Side-chain swaps in a nanobody against an LD-carboxypeptidase

The target was an LD-carboxypeptidase from Actinomycetes, possibly just one domain of the enzyme. Its sequence was: MESLRYPPKPRPGDRVAVVSPSAGLPAVFPHVYELGLRRLREEFGLEPVEYPTTRALGADPRDRARDVTAAFADPTVTAVLATVGGTT

The binder was a nanobody, numbered here sequentially along its chain, and it began as: QVQLVESGGGLVQVGGSLRLSCVVSGSFHPNAYLGWYRQAPGKRREMVADIAGETYTEYAGSVKGRFTISRDNAKKTSYLQMNNVKPEDTGVYYCRLRYPNEYWGQGTQVTVSS

Predicted starting complex, target first:
Amino acid sequence: MESLRYPPKPRPGDRVAVVSPSAGLPAVFPHVYELGLRRLREEFGLEPVEYPTTRALGADPRDRARDVTAAFADPTVTAVLATVGGTT
Amino acid sequence: QVQLVESGGGLVQVGGSLRLSCVVSGSFHPNAYLGWYRQAPGKRREMVADIAGETYTEYAGSVKGRFTISRDNAKKTSYLQMNNVKPEDTGVYYCRLRYPNEYWGQGTQVTVSS
């Protein structure tokens, strides 16, 4: 099991990318996902930023990988959060 | 509804420079895929440049080192800076936006004269 190396702990106001590297879990459980976003904003003060495949069910795996790469390439993003799930 | 309007096309001399702009009206997500495609008469439309997120760019091999795609999300605008243009760069240039739905502009003509 591998974890990504992140910068120091995010602070209020920081931008955090939300990507779906394997499946579009937000498309399957939209209400759960929306609660998670609200918690990020309201409890942690973070700014979640989404990508074209974050909420897309059945997206091309290359686009999902492209979103991950774009998130890590963005210097304004302090952390990358992955949604987890097994369906693509 | 989402509309894309290209501008900045026209006549340019070989070796010259031209900057294309694509303004998006309507819904605009800052991480949308923005791209430029081109089509010469009798040929298929081909990808020229694409940008994902803020800085992740891809280019056709024929334009690498000469063309630069960029975006200004505050202005809802995609740019294609075309430097050292060649006759084979002549064609209609189309802006593309995807998030995840695909939208195209109407195109702007670029003509490279020798």

The site on the target had two parts. A strand ran into a loop at E50, Y51 and P52, and a nearby helix presented the charged D63, R66 and D67, followed by the small A70 and A73. Every structure here was predicted, and every binding outcome was inferred from those models without any measurement.

In the starting design, the first baseline, binder Y33 in CDR1 spanned target P52 and the helix. Binder D50 in CDR2 formed a salt bridge with target R66. In CDR3, R98 paired with target D63, and Y99 lay against target Y51 and P52.

The first variant, H29N/T55F/R98H, left the modelled interaction essentially unchanged. Binder T55 had hydrogen-bonded to the backbone of target A73, whereas phenylalanine rested against A73, D74 and P75. Histidine at binder 98 gave up the salt bridge to target D63, and position 29 hardly reached the target in either form. Gains and losses may have cancelled, and the baseline stayed.

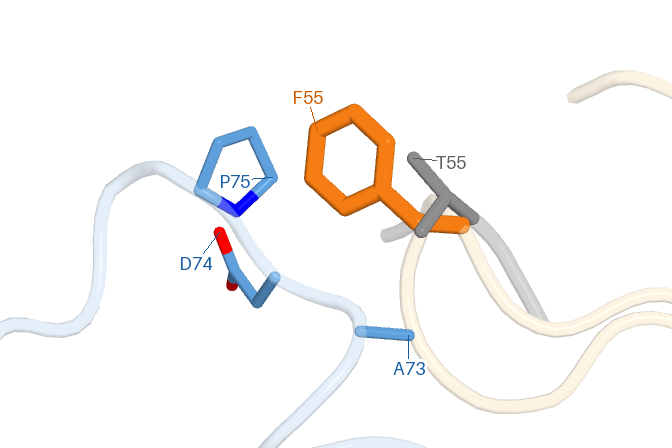
T55F beside target A73, D74 and P75, with the old side chain gray, the new one orange and target residues blue. Throughout, dashed lines are the polar contacts of just the one model drawn; the text counts only contacts that most of the models share.

A32S/A52L/P100S was favored by the calculation and became the baseline. The pose shifted, and binder 52, which as alanine had touched target R66, now lay as leucine against target Y51 and P52. Binder S100 formed a backbone-to-backbone hydrogen bond with target P52, plausibly because serine has the amide hydrogen that proline lacks. Binder 32 still only grazed the target, while binder R96 gained a salt bridge to target D63. No swap could be credited alone.

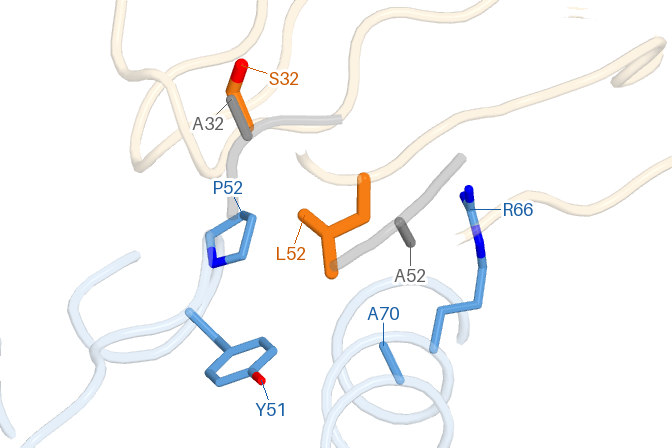
A52L and A32S with target Y51, P52, R66 and A70.

L52W/R98F/Y99P was predicted to destabilize the complex severely. The variant could not be placed reliably, so only the old contacts offered clues. It removed the charge that paired with target D63 and the tyrosine that now hydrogen-bonded to target E50, and it put a much larger ring where leucine had met the loop.

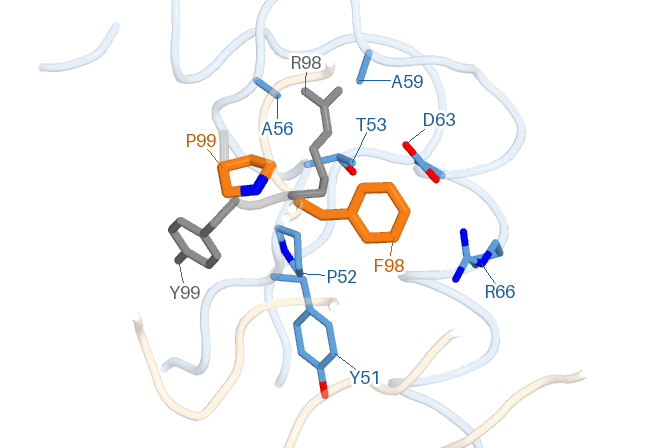
R98F and Y99P, overlaid on the baseline pose, near target Y51, P52, A59 and D63.

With R98K/Y99R/S100M, the modelled interaction got weaker. Lysine kept the charge at binder 98 but lost the salt bridge to target D63, suggesting that arginine's reach or forked tip mattered. Binder M100 touched target A56 but lacked the backbone bond to P52, and binder Y33 let go of target D67. A new salt bridge from binder R99 to target E50 apparently did not make up the difference.

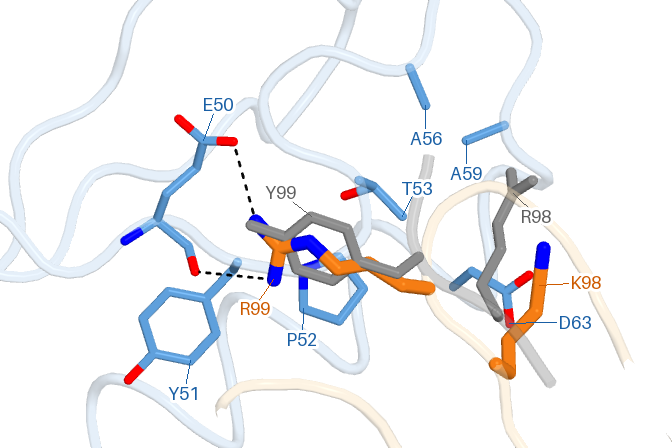
Y99R and R98K with target E50, Y51, P52 and D63.

N31F/E58Y/R96T was predicted to stabilize the complex, and these swaps were carried into the baseline. Binder 31 traded a hydrogen bond to the backbone of target E50 for contact with Y51 and P52, whose rings are natural partners for phenylalanine. Binder 58 exchanged its salt bridge with target R66 for a tyrosine lying against that arginine. R96T removed a salt bridge to target D63, but also a positive charge close to R66. Elsewhere, binder Y33 and Y56 gained hydrogen bonds to the target's helix backbone. Together, these gains seemed to outweigh the lost ion pairs.

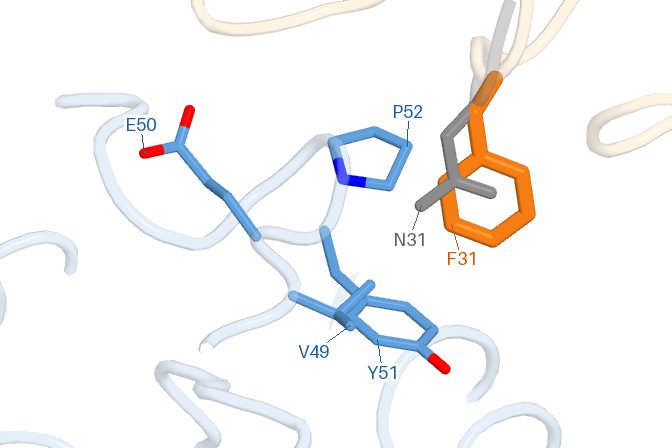
N31F beside target V49, E50, Y51 and P52.

The calculation strongly disfavored Y58I/Y99L/S100N and gave it no dependable pose. The binder's tyrosines had lain against target R66 and P52, with Y99 also bonding to target E50. Aliphatic replacements kept hydrophobic character but offered neither a flat ring nor a hydroxyl, a possible reason for the loss.

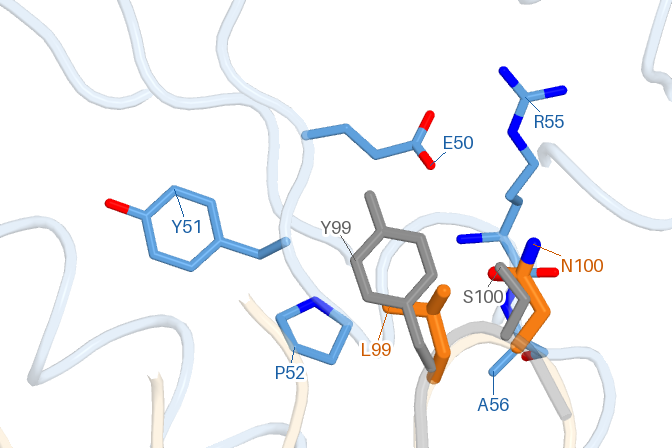
S100N and Y99L, set in the baseline pose, with target E50, Y51, P52, R55 and A56.

Y33D/Y58W/S100N made the modelled interaction much weaker, and its geometry was left uncertain. Binder Y33 had touched target P52, D63 and R66 and hydrogen-bonded to D63 and D67. Aspartate would remove that broad surface and bring a negative charge toward the target's own aspartates. That made it a likely culprit, though it was not tested alone.

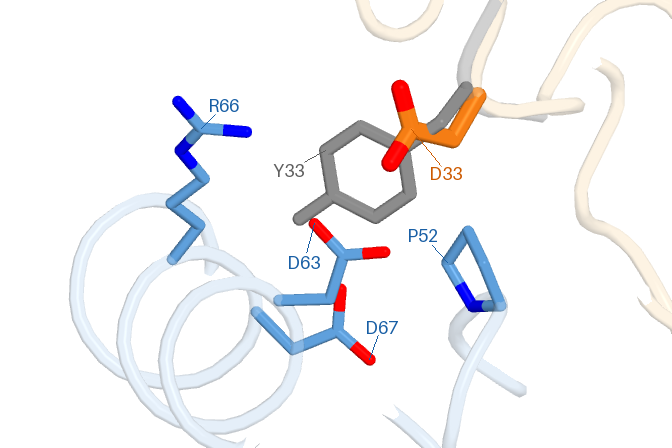
Y33D, overlaid on the baseline pose, among target P52, D63, R66 and D67.

Next came S32M/Y56Q/Y58R, which the calculation heavily disfavored. No trustworthy arrangement emerged. In the baseline, binder Y56 covered target A70 and A73, whose small side chains let a ring approach the helix closely, and flexible, polar glutamine may have covered them poorly. Arginine at binder 58 also risked repelling target R66.

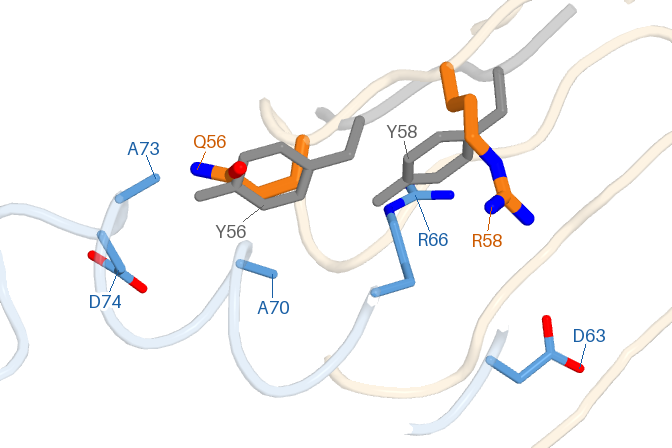
Y56Q and Y58R with target D63, R66, A70, A73 and D74.

For L52Y/Y99H/S100E, the prediction was a large destabilization, with no clear binding mode. All of these binder positions had converged on target P52. The shorter histidine might have failed to reach target E50, and tyrosine might have crowded the space leucine filled, but neither idea could be checked.

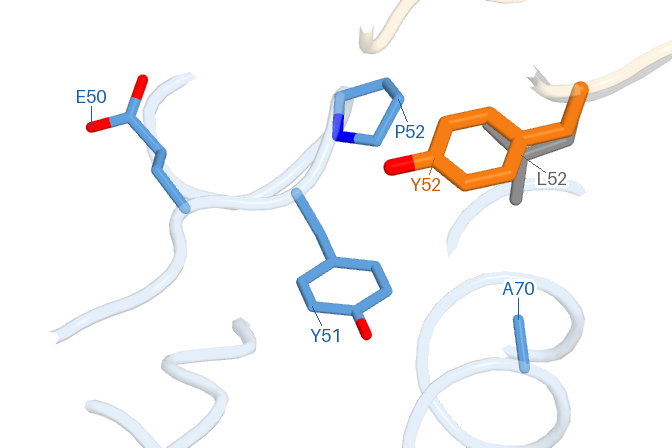
L52Y, placed in the baseline pose, near target E50, Y51, P52 and A70.

Y58W/Y99I/S100D was disfavored by the calculation, although much of the interface survived. Binder W58 still leaned on target R66, I99 still touched target P52, and D100 kept the backbone bond to that proline. The visible loss was the hydrogen bond from binder Y99 to target E50, which suggested that nonpolar contact was only part of that tyrosine's job.

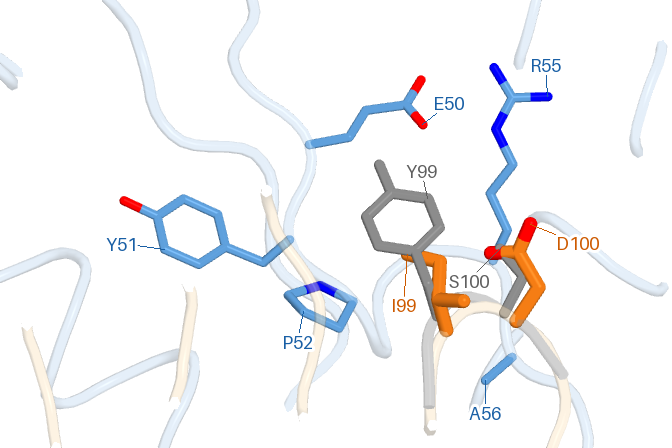
S100D and Y99I beside target E50, Y51, P52, R55 and A56.

The modelled interaction became far weaker with F31N/Y58I/Y99F. Asparagine at binder 31 recovered its bond to the backbone of target E50 but surrendered the ring contact with Y51 and P52. Binder F99 stayed against the loop, without a hydroxyl to offer E50. Binder I58 still met target R66, while binder Y56 lost its bond to target A70. Several modest losses probably added up.

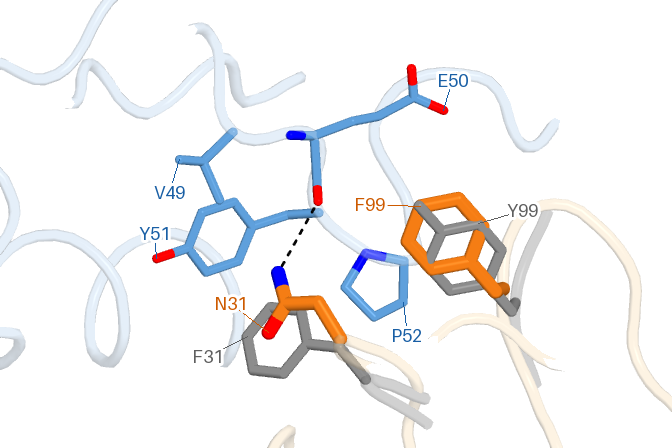
Y99F and F31N with target V49, E50, Y51 and P52.

F31Y/D50E/S100M was predicted to destabilize the complex greatly, and no reliable pose was found. The old contacts did not readily explain so large an effect. An added hydroxyl near target Y51 and P52, or a longer acid facing target R66, may have fitted badly. Methionine at binder 100 had also accompanied loss of the backbone bond earlier.

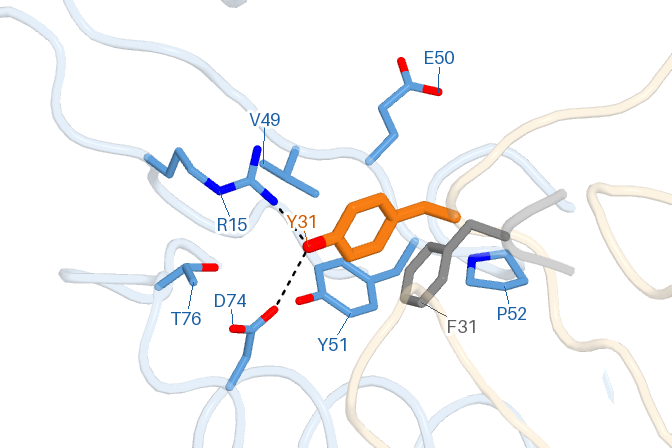
F31Y with target V49, E50, Y51, P52 and D74.

Under Y56A/Y58I/S100Q, the modelled interaction weakened sharply. The pose moved, and binder 56, now alanine, still touched target A70 but no longer bonded to its backbone. Binder I58 left target R66 for T69 and A70, and binder F31 slipped off target P52, although Q100 hydrogen-bonded to that proline's backbone. The CDR2 tyrosines may have helped hold the binder in register along the helix.

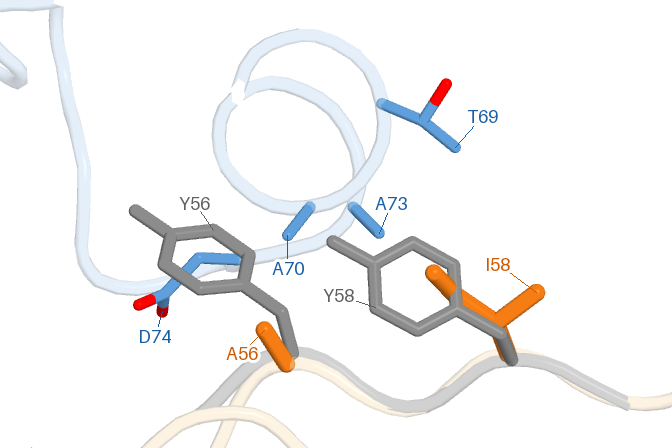
Y56A and Y58I, with the old binder overlaid on the new pose, beside target T69, A70, A73 and D74.

Y58H/R98N/Y99F was strongly disfavored by the calculation, which could not settle on a placement. Asparagine at binder 98 was short and neutral where arginine had paired with target D63. Phenylalanine could not hydrogen-bond to target E50, and histidine offered target R66 a smaller ring. Any of these could have contributed.

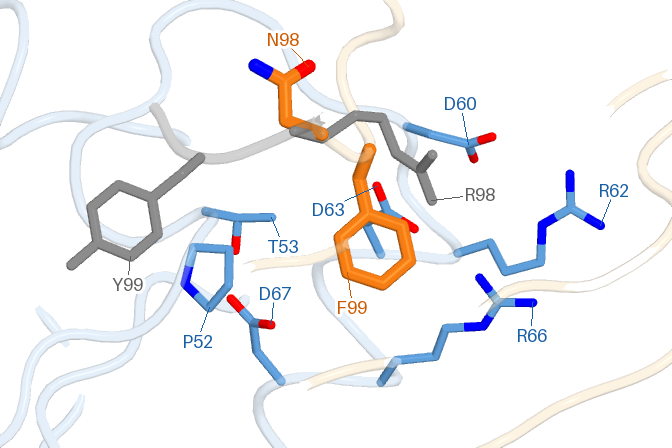
Y99F and R98N, set in the baseline pose, near target P52, R62, D63 and R66.

A large predicted destabilization followed from D50T/L52F/R98M, leaving the new contacts unknown. In the baseline, binder D50 and R98 had matched target R66 and D63 with opposite charges. Neutral replacements erased that complementary pattern, a plausible cause, though the bulkier ring at binder 52 could also have mattered.

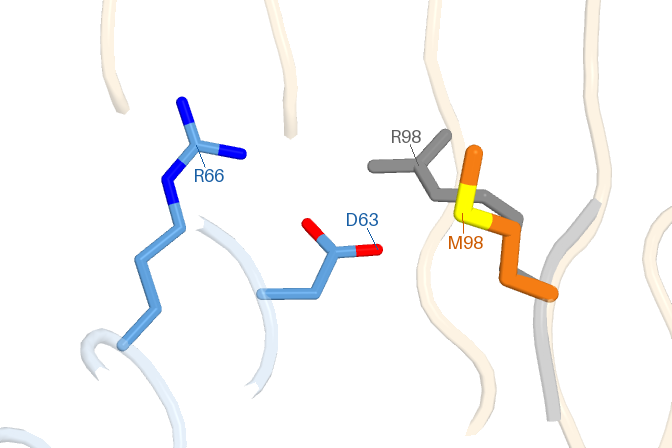
R98M, overlaid on the baseline pose, with target D63 and R66.

With L52I/Y58D/R98L, the modelled interaction was much weaker and the pose unresolved. Leucine could not replace the salt bridge to target D63, and isoleucine changed the shape presented to target P52. Aspartate at binder 58 might have seemed a good partner for target R66, but any attraction it offered did not rescue this combination.

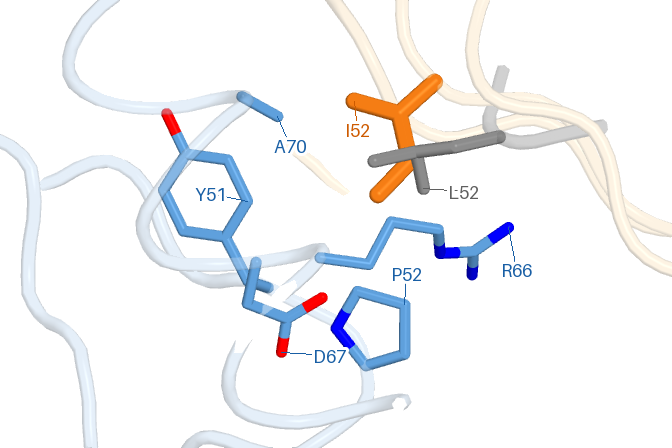
L52I among target Y51, P52, R66, D67 and A70.

The calculation disfavored Y33E/D50N/Y99H by a wide margin and yielded no convincing complex. Glutamate at binder 33 replaced a central ring with an acid near target D63 and D67, probably inviting the same repulsion as aspartate. The other swaps neutralized the binder's partner for target R66 and shortened the side chain that had reached target E50.

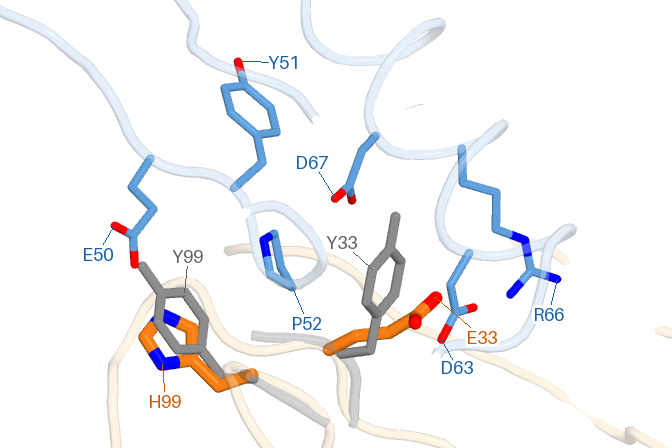
Y33E and Y99H, placed in the baseline pose, with target E50, P52, D63, R66 and D67.

Y58D/R98L/S100G was predicted to destabilize the complex markedly, and its orientation remained in doubt. The binder lost both the ring against target R66 and the charge facing target D63. Glycine could in principle keep the backbone bond to target P52, but its flexibility may have loosened CDR3.

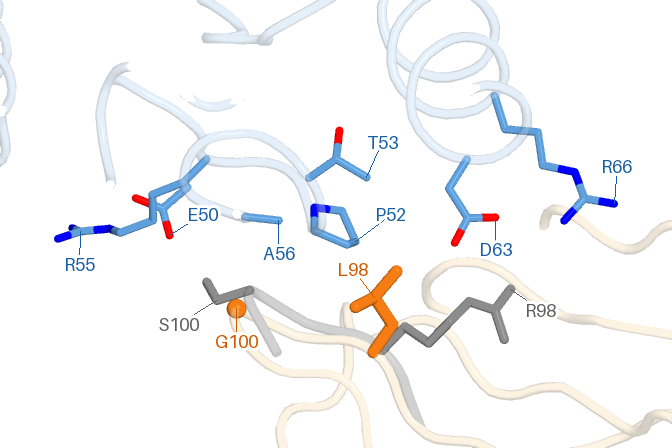
R98L and S100G, overlaid on the baseline pose, near target P52, A56, D63 and R66.

The best design overall combined A32S/A52L/P100S with N31F/E58Y/R96T. The calculation favored it greatly over the start, with moderate confidence in its predicted interface. Its sequence was: QVQLVESGGGLVQVGGSLRLSCVVSGSFHPFSYLGWYRQAPGKRREMVADILGETYTYYAGSVKGRFTISRDNAKKTSYLQMNNVKPEDTGVYYCTLRYSNEYWGQGTQVTVSS

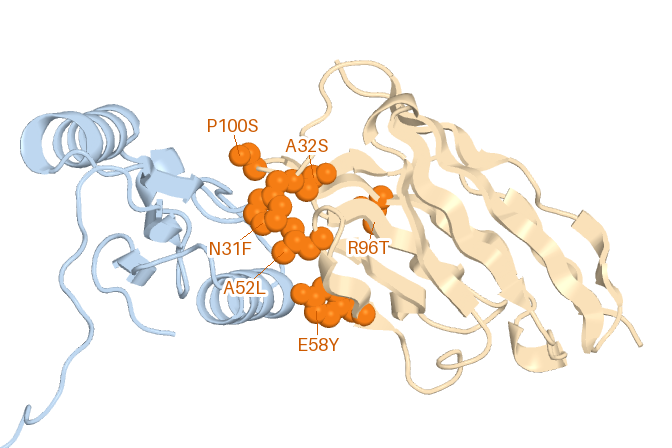
The whole final complex, with the target pale blue, the binder pale orange and the side chains that differ from the start as orange spheres.

At the target's strand and loop, the predictions favored surrounding P52 with rings and nonpolar surface. On the binder, that meant phenylalanine at 31, leucine at 52 and tyrosine at 99, which also hydrogen-bonded to target E50. Serine at binder 100 supplied a backbone able to bond to the loop.

Along the target's helix, they favored binder tyrosines at 33, across D63, R66 and D67, at 56, over A70 and A73, and at 58, against R66. Binder D50 and R98 supplied the matching charges for target R66 and D63.

The predictions argued against acids at binder 33, against giving up the tyrosines at 56, 58 and 99, and against disturbing D50 or R98, even with a residue of the same charge. Larger rings at binder 52 appeared only in disfavored variants. Because every variant carried several swaps, these preferences were inferred from combinations, and none was established for a single residue.